# Mutants of a minibinder against a Myxococcales cupin protein

The target is a cupin type-2 domain-containing protein from a Myxococcales bacterium.

Target sequence: MSHRALPLLLTLLAAPALACPTHDVALDAPTKAKADAQRQVDLLLDTPFVKLVRIRLRGGTVLADHKAPVAITVQALEGTGTVITGDQKDPLRQGNVVLIAPGAEHRVVPEGKDDLVLLVHFLKSVGGAQDAGDHACDHPDHPKGEAHHHD

Starting binder sequence: SVAEYAAKAMGLDAEEYKQTLIKFIQYYLKKNGKTEEELMEMLKSKKGIDIFEESYQNYLITH

This is the structural model for those sequences.
């Protein structure tokens, strides 16, 4: 009677997400302004999963047309402005986020002359983390020689 | 190394951004047809540092 309770379970998820990085990184995104720079771009973090960049635009300086090879998110830490992608215009203010598709050429126009400070996430795809996996994933490609495959 | 020298010239902590800076230097040398020695010479002047830093900042938002 009492033996039935074999919860055992053993379900075994012994192969969870594994190779995923378990190391938290916490950082502030302070603005360290250079006094005379119209545009200042600072690298905050660059990992296999995400790159974080902070951009300060002074005095109404436009962040000229450019594109990135991955999807990005853009949000204003200070000030307001507009993201222009082709014909589309998306406002930037505290409290919203603009997502821009990979390869989409865009520019950022500050409102007025006050500083516009952007936080940008470059979304490097989940494939990188899974590809860097070792024996923790179902299909561990192999840890062949990448210095930062576990970071 | 060139990466350590370039980081110092730009006021960066070489260890925090070392891999990104190394990738950028490789990109820059190839794109501009320069050697490491030519880059080191360029980085001896403020004008050269400013040019290199502008290229780095462009790289950060396009790669």
């Amino acid at each position: 009677m009492s033996h039935r309770a074999l919860p055992l379970l053993l379900t075994l998820l012994a192969a969870p997400a594994l190779a995923c990085p378990t190391h938290d990184v916490a950082l502030d995104a302070p603005t360290k302004a250079k006094a005379d720079a119209q545009r200042q771009v600072d690298l905050l973090l660059d990992t296999p999963f995400v790159k974080l960049v902070r951009i300060r635009l002074r005095g109404g300086t436009v962040l000229a047309d450019h594109k990135a090879p991955v999807a990005i998110t853009v949000q204003a830490l200070e000030g307001t402005g507009t993201v222009i992608t082709g014909d589309q215009k998306d406002p930037l203010r505290q409290g919203n986020v603009v997502l821009i598709a990979p390869g989409a050429e865009h520019r950022v126009v500050p409102e007025g002359k006050d500083d516009l400070v952007l936080l940008v996430h470059f979304l490097k795809s989940v494939g990188g983390a899974q590809d860097a996996g070792d024996h923790a994933c179902d299909h561990p490609d192999h840890p062949k020689g990448e210095a930062h495959h576990h970071d | 190394s060139v990466a350590e020298y370039a980081a110092k010239a730009m006021g960066l902590d070489a260890e925090e951004y070392k891999q990104t800076l190394i990738k950028f230097i490789q990109y820059y040398l190839k794109k501009n047809g320069k050697t490491e020695e030519e880059l080191m010479e360029m980085l001896k002047s403020k004008k050269g540092i400013d040019i290199f830093e502008e290229s780095y900042q462009n790289y950060l938002i396009t790669h």

All structures and binding outcomes described here are computed predictions, not experimental measurements.

## I61F/H63R

The I61F/H63R mutant comes out behind the starting design in the prediction. Binder Ile61, in helix 4, rests against target Val41, Ile55 and His66. Phe61 keeps these neighbors and also reaches target Arg39 and Leu63, while the binder's loop residue Arg63 gains a backbone hydrogen bond to target Lys51. The binder shifts, so the ring may be hard to accommodate despite the added contacts. Neither mutation is kept.

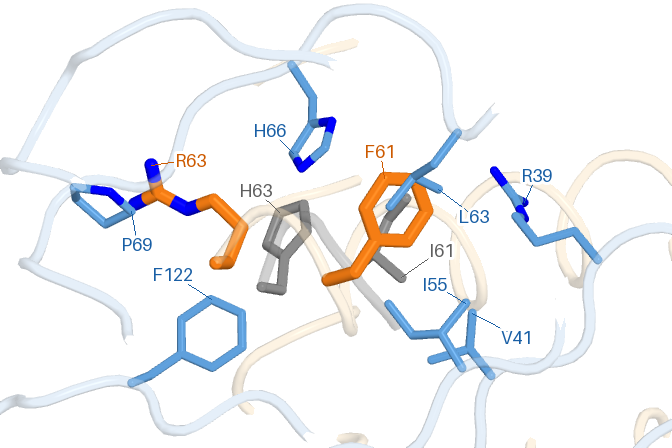
I61F/H63R near target Arg39, Val41, Ile55 and His66, with old side chains in gray, new ones in orange and target residues in blue. These views use one predicted model apiece and draw its polar contacts as dashes; a bond that most other predictions lack is treated as absent in the text.

## Y56V/Q57K

Y56V/Q57K is predicted to be severely damaging. In the starting design, binder Tyr56 only grazes target Leu43, whereas Gln57 lies against target Val41 and hydrogen-bonds to its backbone. The mutant cannot be placed reliably. Lys57 would bring a positive charge close to target Arg39, a plausible cause, although the loss of Tyr56 may contribute.

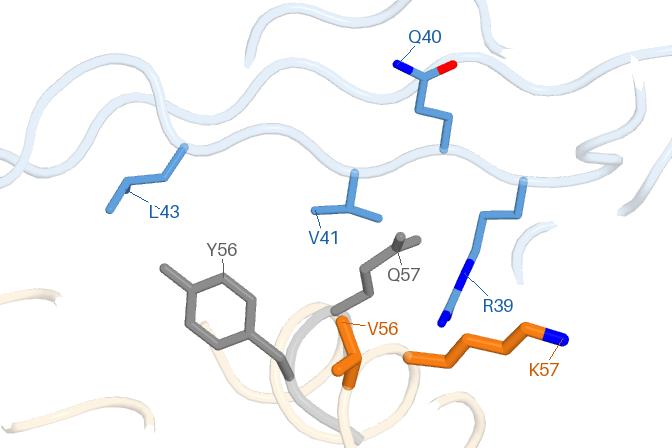
Y56V/Q57K laid onto the earlier pose, with target Arg39, Gln40, Val41 and Leu43.

## Q57K/L60Y

Q57K/L60Y is a far poorer predicted binder than the starting design, and no dependable complex emerges. Binder Leu60 normally fits against target Val41 and Leu43, with its backbone hydrogen-bonded to target Lys51. Tyrosine may suit this hydrophobic patch less well, but Lys57 is again present and could account for the result.

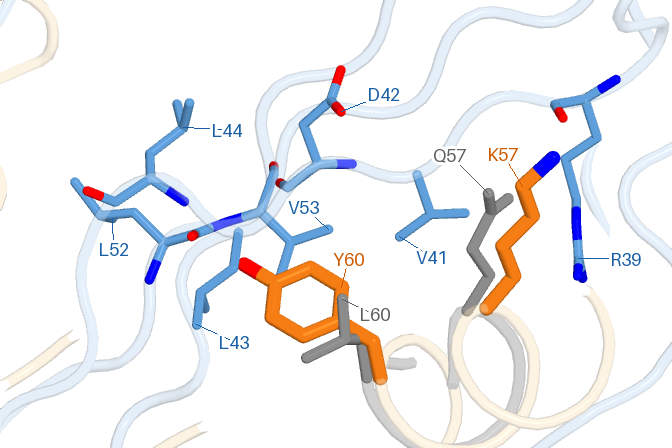
Q57K/L60Y superimposed on the earlier pose, near target Arg39, Val41 and Leu43.

## E53Q/I61R

The prediction puts E53Q/I61R far behind the starting design. Gln53 lacks the charge with which binder Glu53 forms a salt bridge to target Lys34, and Arg61 introduces a cation where isoleucine meets target Val41 and Ile55. Either could be costly, and the modelled placement is too uncertain to show new contacts.

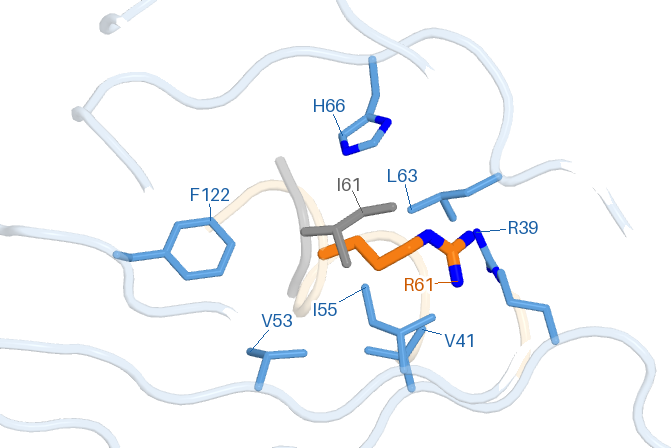
I61R laid onto the earlier pose, among target Arg39, Val41, Ile55 and His66.

## Y17E/I61W

Y17E/I61W is predicted to be damaging. Binder Tyr17, in helix 2, touches target Leu43 and Leu44 and hydrogen-bonds to the Leu43 backbone; Glu17 retains only the packing against Leu43. Like phenylalanine, Trp61 extends to target Arg39 and Leu63, and the binder again moves, suggesting that aromatic bulk fits poorly here. The starting sequence remains the working design.

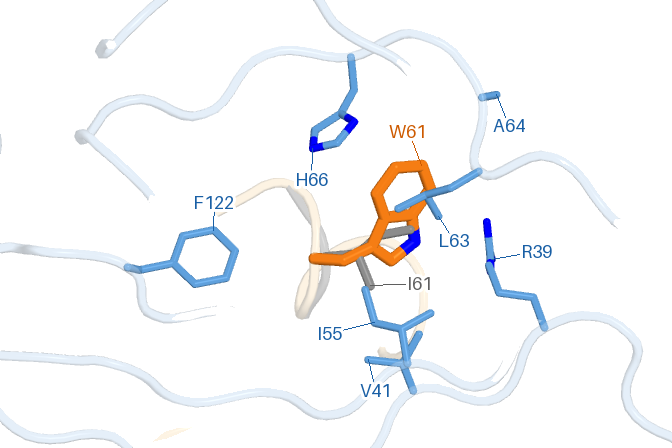
I61W, with the old binder laid onto the new pose, near target Arg39, Val41, Ile55, Leu63 and His66.

## E16R/Q57E

E16R/Q57E comes out ahead in the prediction and becomes the working design. In a shifted pose, binder Glu57 preserves the glutamine's packing and hydrogen bond at target Val41, while adding a salt bridge to target Arg39 and contact with Gln40. Binder position 16 goes from having no stable partner to brushing target Asp28. The new charge pair is the likelier source of the gain, though neither mutation is tested alone.

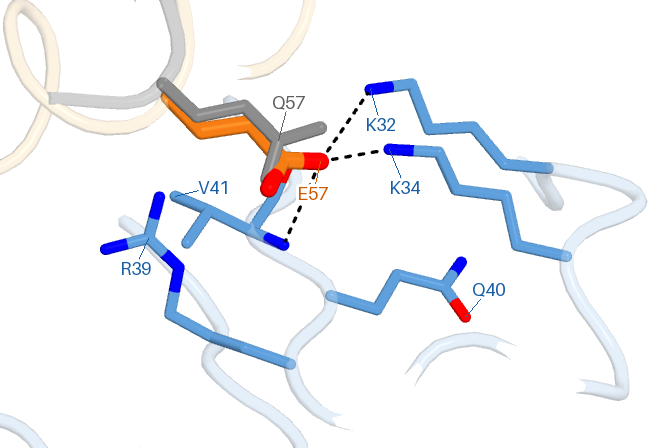
Q57E beside target Lys34, Arg39, Gln40 and Val41.

## Q19E/M40K

Q19E/M40K is predicted to be tolerated, performing about as well as the working design. Binder residue 40, in helix 3, has no lasting target contact as methionine or lysine, and Glu19 gains only a marginal one with target Ala17. Both appear to lie outside the main interface, and the working design is unchanged.

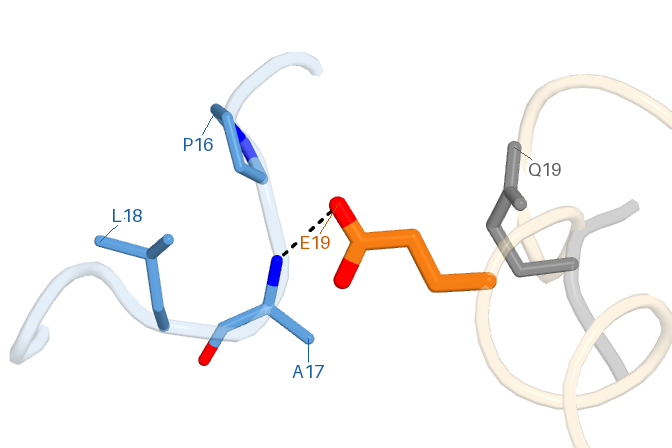
Q19E with target Pro16, Ala17 and Leu18.

## E54L/E57K

With E54L/E57K, the binder falls far behind in the prediction and has no well-defined position on the target. Binder Glu54 has only slight contact with target Arg39 in the working design, but Glu57 forms a salt bridge to it. Removing both acids and adding lysine probably turns attraction into repulsion, in keeping with the earlier Lys57 mutants.

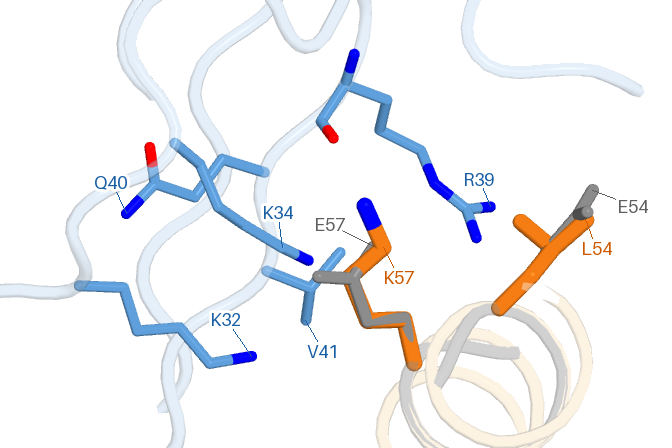
E54L/E57K superimposed on the earlier pose, near target Lys34, Arg39, Gln40 and Val41.

## R16F/Y56A

R16F/Y56A is a much poorer predicted binder. Binder position 16 trades a faint contact with target Asp28 for another with Leu44, Ala56 loses the tyrosine's light touch on target Leu43, and the pose changes. These small differences do not explain so large a loss. Tyr56 might support the binder's own fold, but that is conjecture.

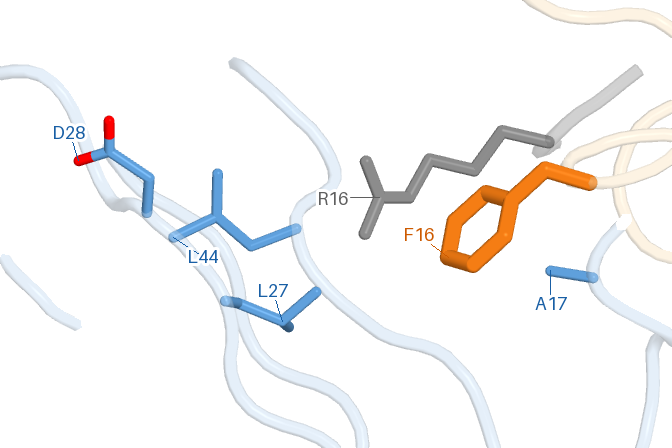
R16F with target Ala17, Leu27, Asp28 and Leu44.

## L60I/I61G

L60I/I61G is predicted to be highly damaging, and the mutant finds no convincing placement. Binder Leu60 and Ile61 together cover target Val41 and its hydrophobic neighbors. Glycine removes one side chain altogether, isoleucine reshapes the other, and both favor helices less than the residues they replace. Lost packing and a less stable helix 4 are plausible causes.

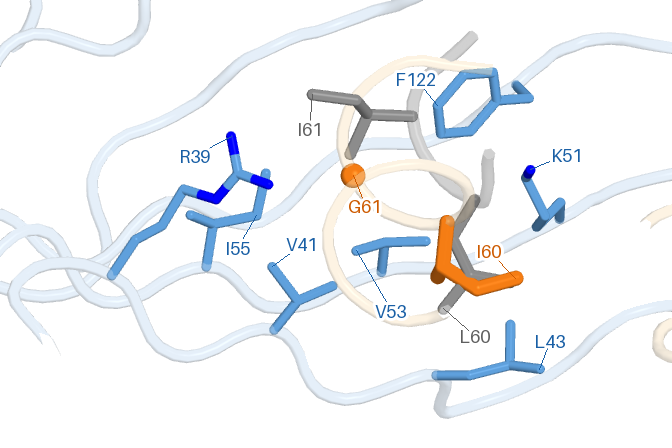
L60I/I61G near target Val41, Leu43, Lys51 and Ile55.

## E53Q/I61W

E53Q/I61W comes out far behind the working design in the prediction. The salt bridge from binder Glu53 to target Lys34 dwindles to a glancing contact, while Trp61 again spreads toward target Arg39 and Leu63. The binder shifts, and its Glu57 loses both the Arg39 salt bridge and the hydrogen bond to the target's Val41 backbone. Wider contact at one position thus seems to be a poor trade for polar anchors at others.

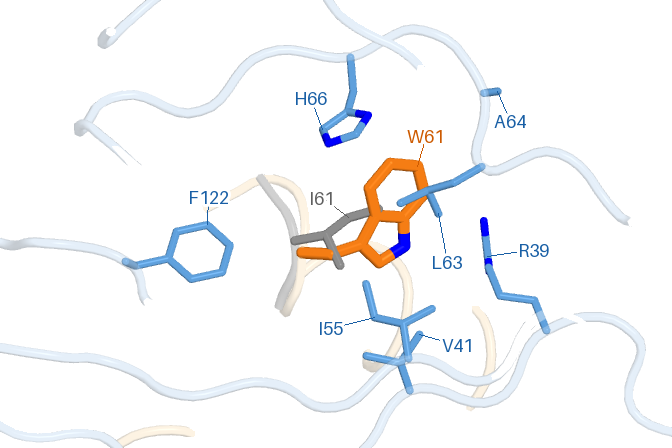
I61W among target Arg39, Val41, Ile55, Leu63 and His66.

## Y17N/Q19E

Y17N/Q19E is predicted to be advantageous, and both mutations enter the working design. Binder Asn17 gives up the tyrosine's hydrogen bond to the target's Leu43 backbone but stays against that residue, and binder Arg16 now settles onto target Leu43 and Leu44. The smaller side chain may make room for the arginine. Glu19 has no persistent target contact and made no apparent difference alongside M40K, so Y17N is the more probable contributor.

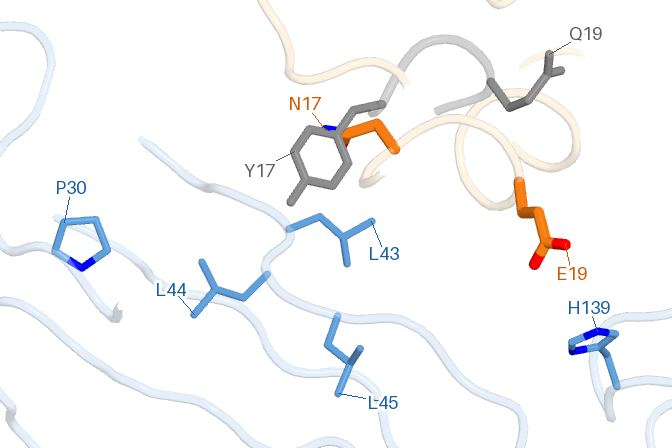
Y17N/Q19E near target Pro30, Leu43, Leu44 and Leu45.

## K23L/L60R

The K23L/L60R mutant is a far poorer predicted binder. Binder position 23 stays clear of the target with either residue. Arg60 gains a hydrogen bond to the target's Val41 backbone but loses the leucine's contact with target Leu43. Binder Arg16 and Asn17 also leave Leu43, and Glu57 parts from target Gln40. The new bond apparently cannot make up for the lost packing.

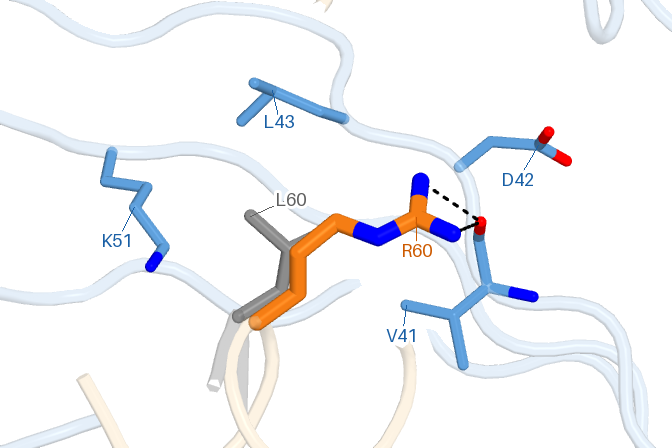
L60R with target Val41, Asp42, Leu43 and Lys51.

## E57L/Y59S

The prediction finds E57L/Y59S strongly damaging. Binder Leu57 still touches target Val41 but forfeits the backbone hydrogen bond, the Arg39 salt bridge and the Gln40 contact. Binder Glu54 takes over the pairing with Arg39, while Ile61 loses contact with Val41. Residue 59 merely skims target Lys51 as tyrosine or serine, so the loss of polar interactions at binder position 57 is the more evident explanation.

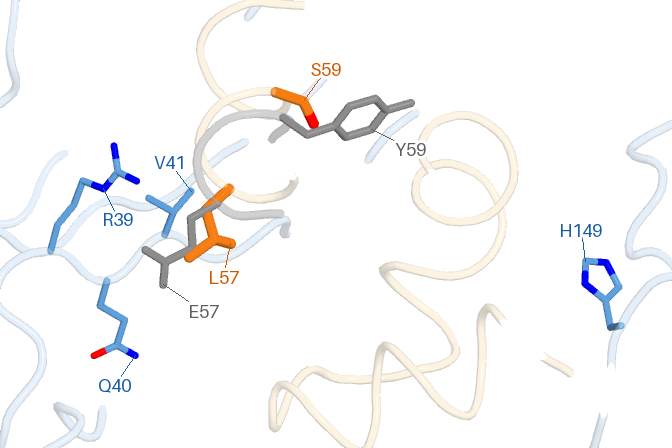
E57L/Y59S near target Arg39, Gln40 and Val41.

## E19D/I61L

E19D/I61L is level with the working design in the prediction and is not adopted. Binder Asp19 makes only a fleeting contact with target Leu18. Leu61 retains the contact with target Val41 and exchanges His66 for Ile55. This site appears to accept an aliphatic side chain of the same size, in contrast to the aromatic ones tried there.

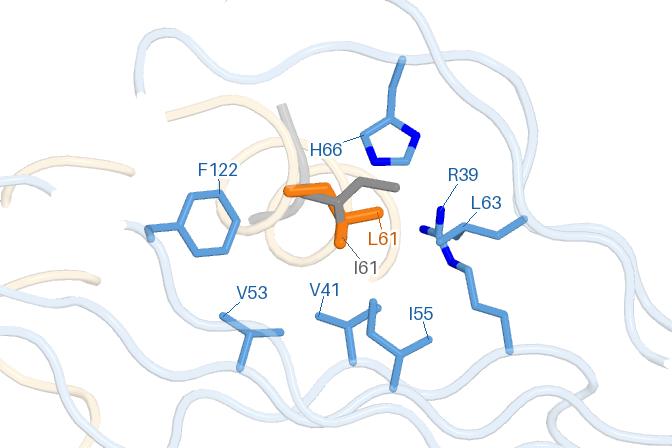
I61L among target Val41, Val53, Ile55 and His66.

## E57W/H63N

E57W/H63N is a poorer predicted binder than the working design. Binder Trp57 lies along target Arg39, Gln40 and Val41 and keeps the backbone hydrogen bond, but it cannot form a salt bridge, and binder Glu54 pairs with Arg39 instead. Asn63, like histidine, hardly engages target Lys51 and Pro69. The retained hydrogen bond may be why the loss is smaller than with E57L/Y59S.

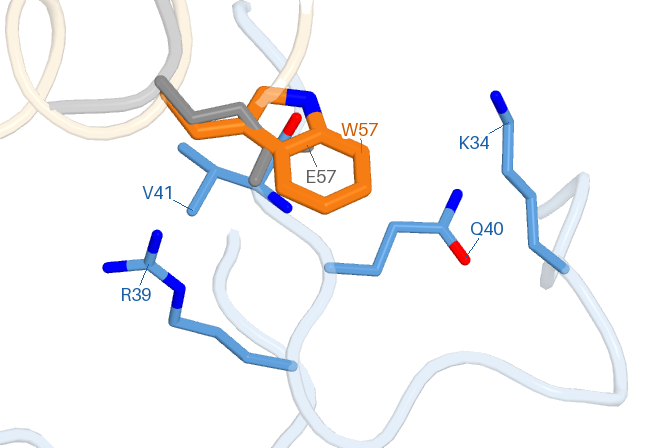
E57W beside target Lys34, Arg39, Gln40 and Val41.

## R16G/E54Q

R16G/E54Q comes out behind in the prediction. Binder Gly16 has no side chain to lay over target Leu43 and Leu44, and as the pose shifts, binder Asn17 also loses its hold on Leu43. Binder residue 54 is only loosely associated with target Arg39 before and after. The loss of helix 2 packing is the likelier cause, and the working design stands.

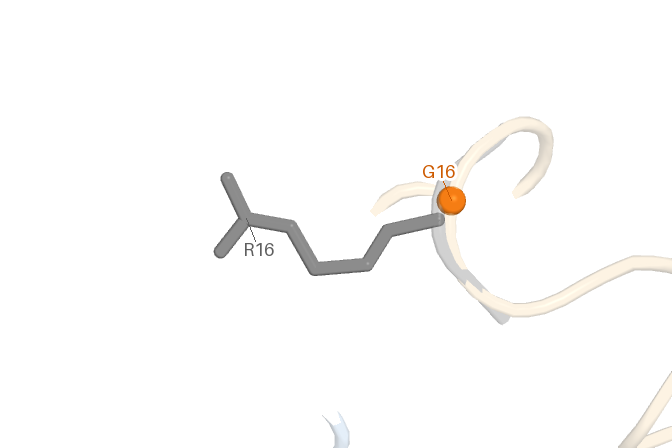
R16G, with the old binder laid onto the new pose and no target residue near enough to draw.

## Final design

The best design overall is E16R/Y17N/Q19E/Q57E. It is a far better predicted binder than the starting design, and its interface is modelled with confidence.

Final binder sequence: SVAEYAAKAMGLDAERNKETLIKFIQYYLKKNGKTEEELMEMLKSKKGIDIFEESYENYLITH

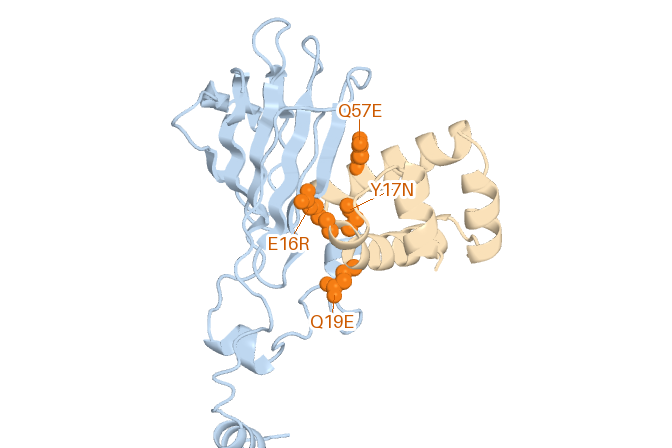
The final complex, with the target in pale blue, the binder in pale orange and side chains that differ from the start as orange spheres.

## What the predictions favor

The target offers a hydrophobic strand surface around Val41 and Leu43, bordered by basic Lys34 and Arg39. Because mutations were made in pairs, the preferences at individual binder positions are inferences.

On binder helix 4, the predictions favor glutamate at position 57, where it pairs with target Arg39 and hydrogen-bonds to the Val41 backbone. Binder Glu53 supplies a salt bridge to target Lys34, and Asn58 a hydrogen bond to Arg39. The hydrophobic surface suits leucine at binder position 60 and isoleucine or leucine at 61.

On helix 2, the favored combination is Arg16, covering target Leu43 and Leu44, beside a compact Asn17. Binder Thr20 also touches target Leu43 and hydrogen-bonds to Asp46. Binder positions 19 and 40 appear permissive.

The predictions argue against replacing Glu57 with lysine or a hydrophobic residue, neutralizing Glu53, substituting Leu60, or putting an aromatic residue, arginine or glycine at binder position 61. Tyr56 is also best retained, since both mutants lacking it fare much worse, although its contacts do not reveal why.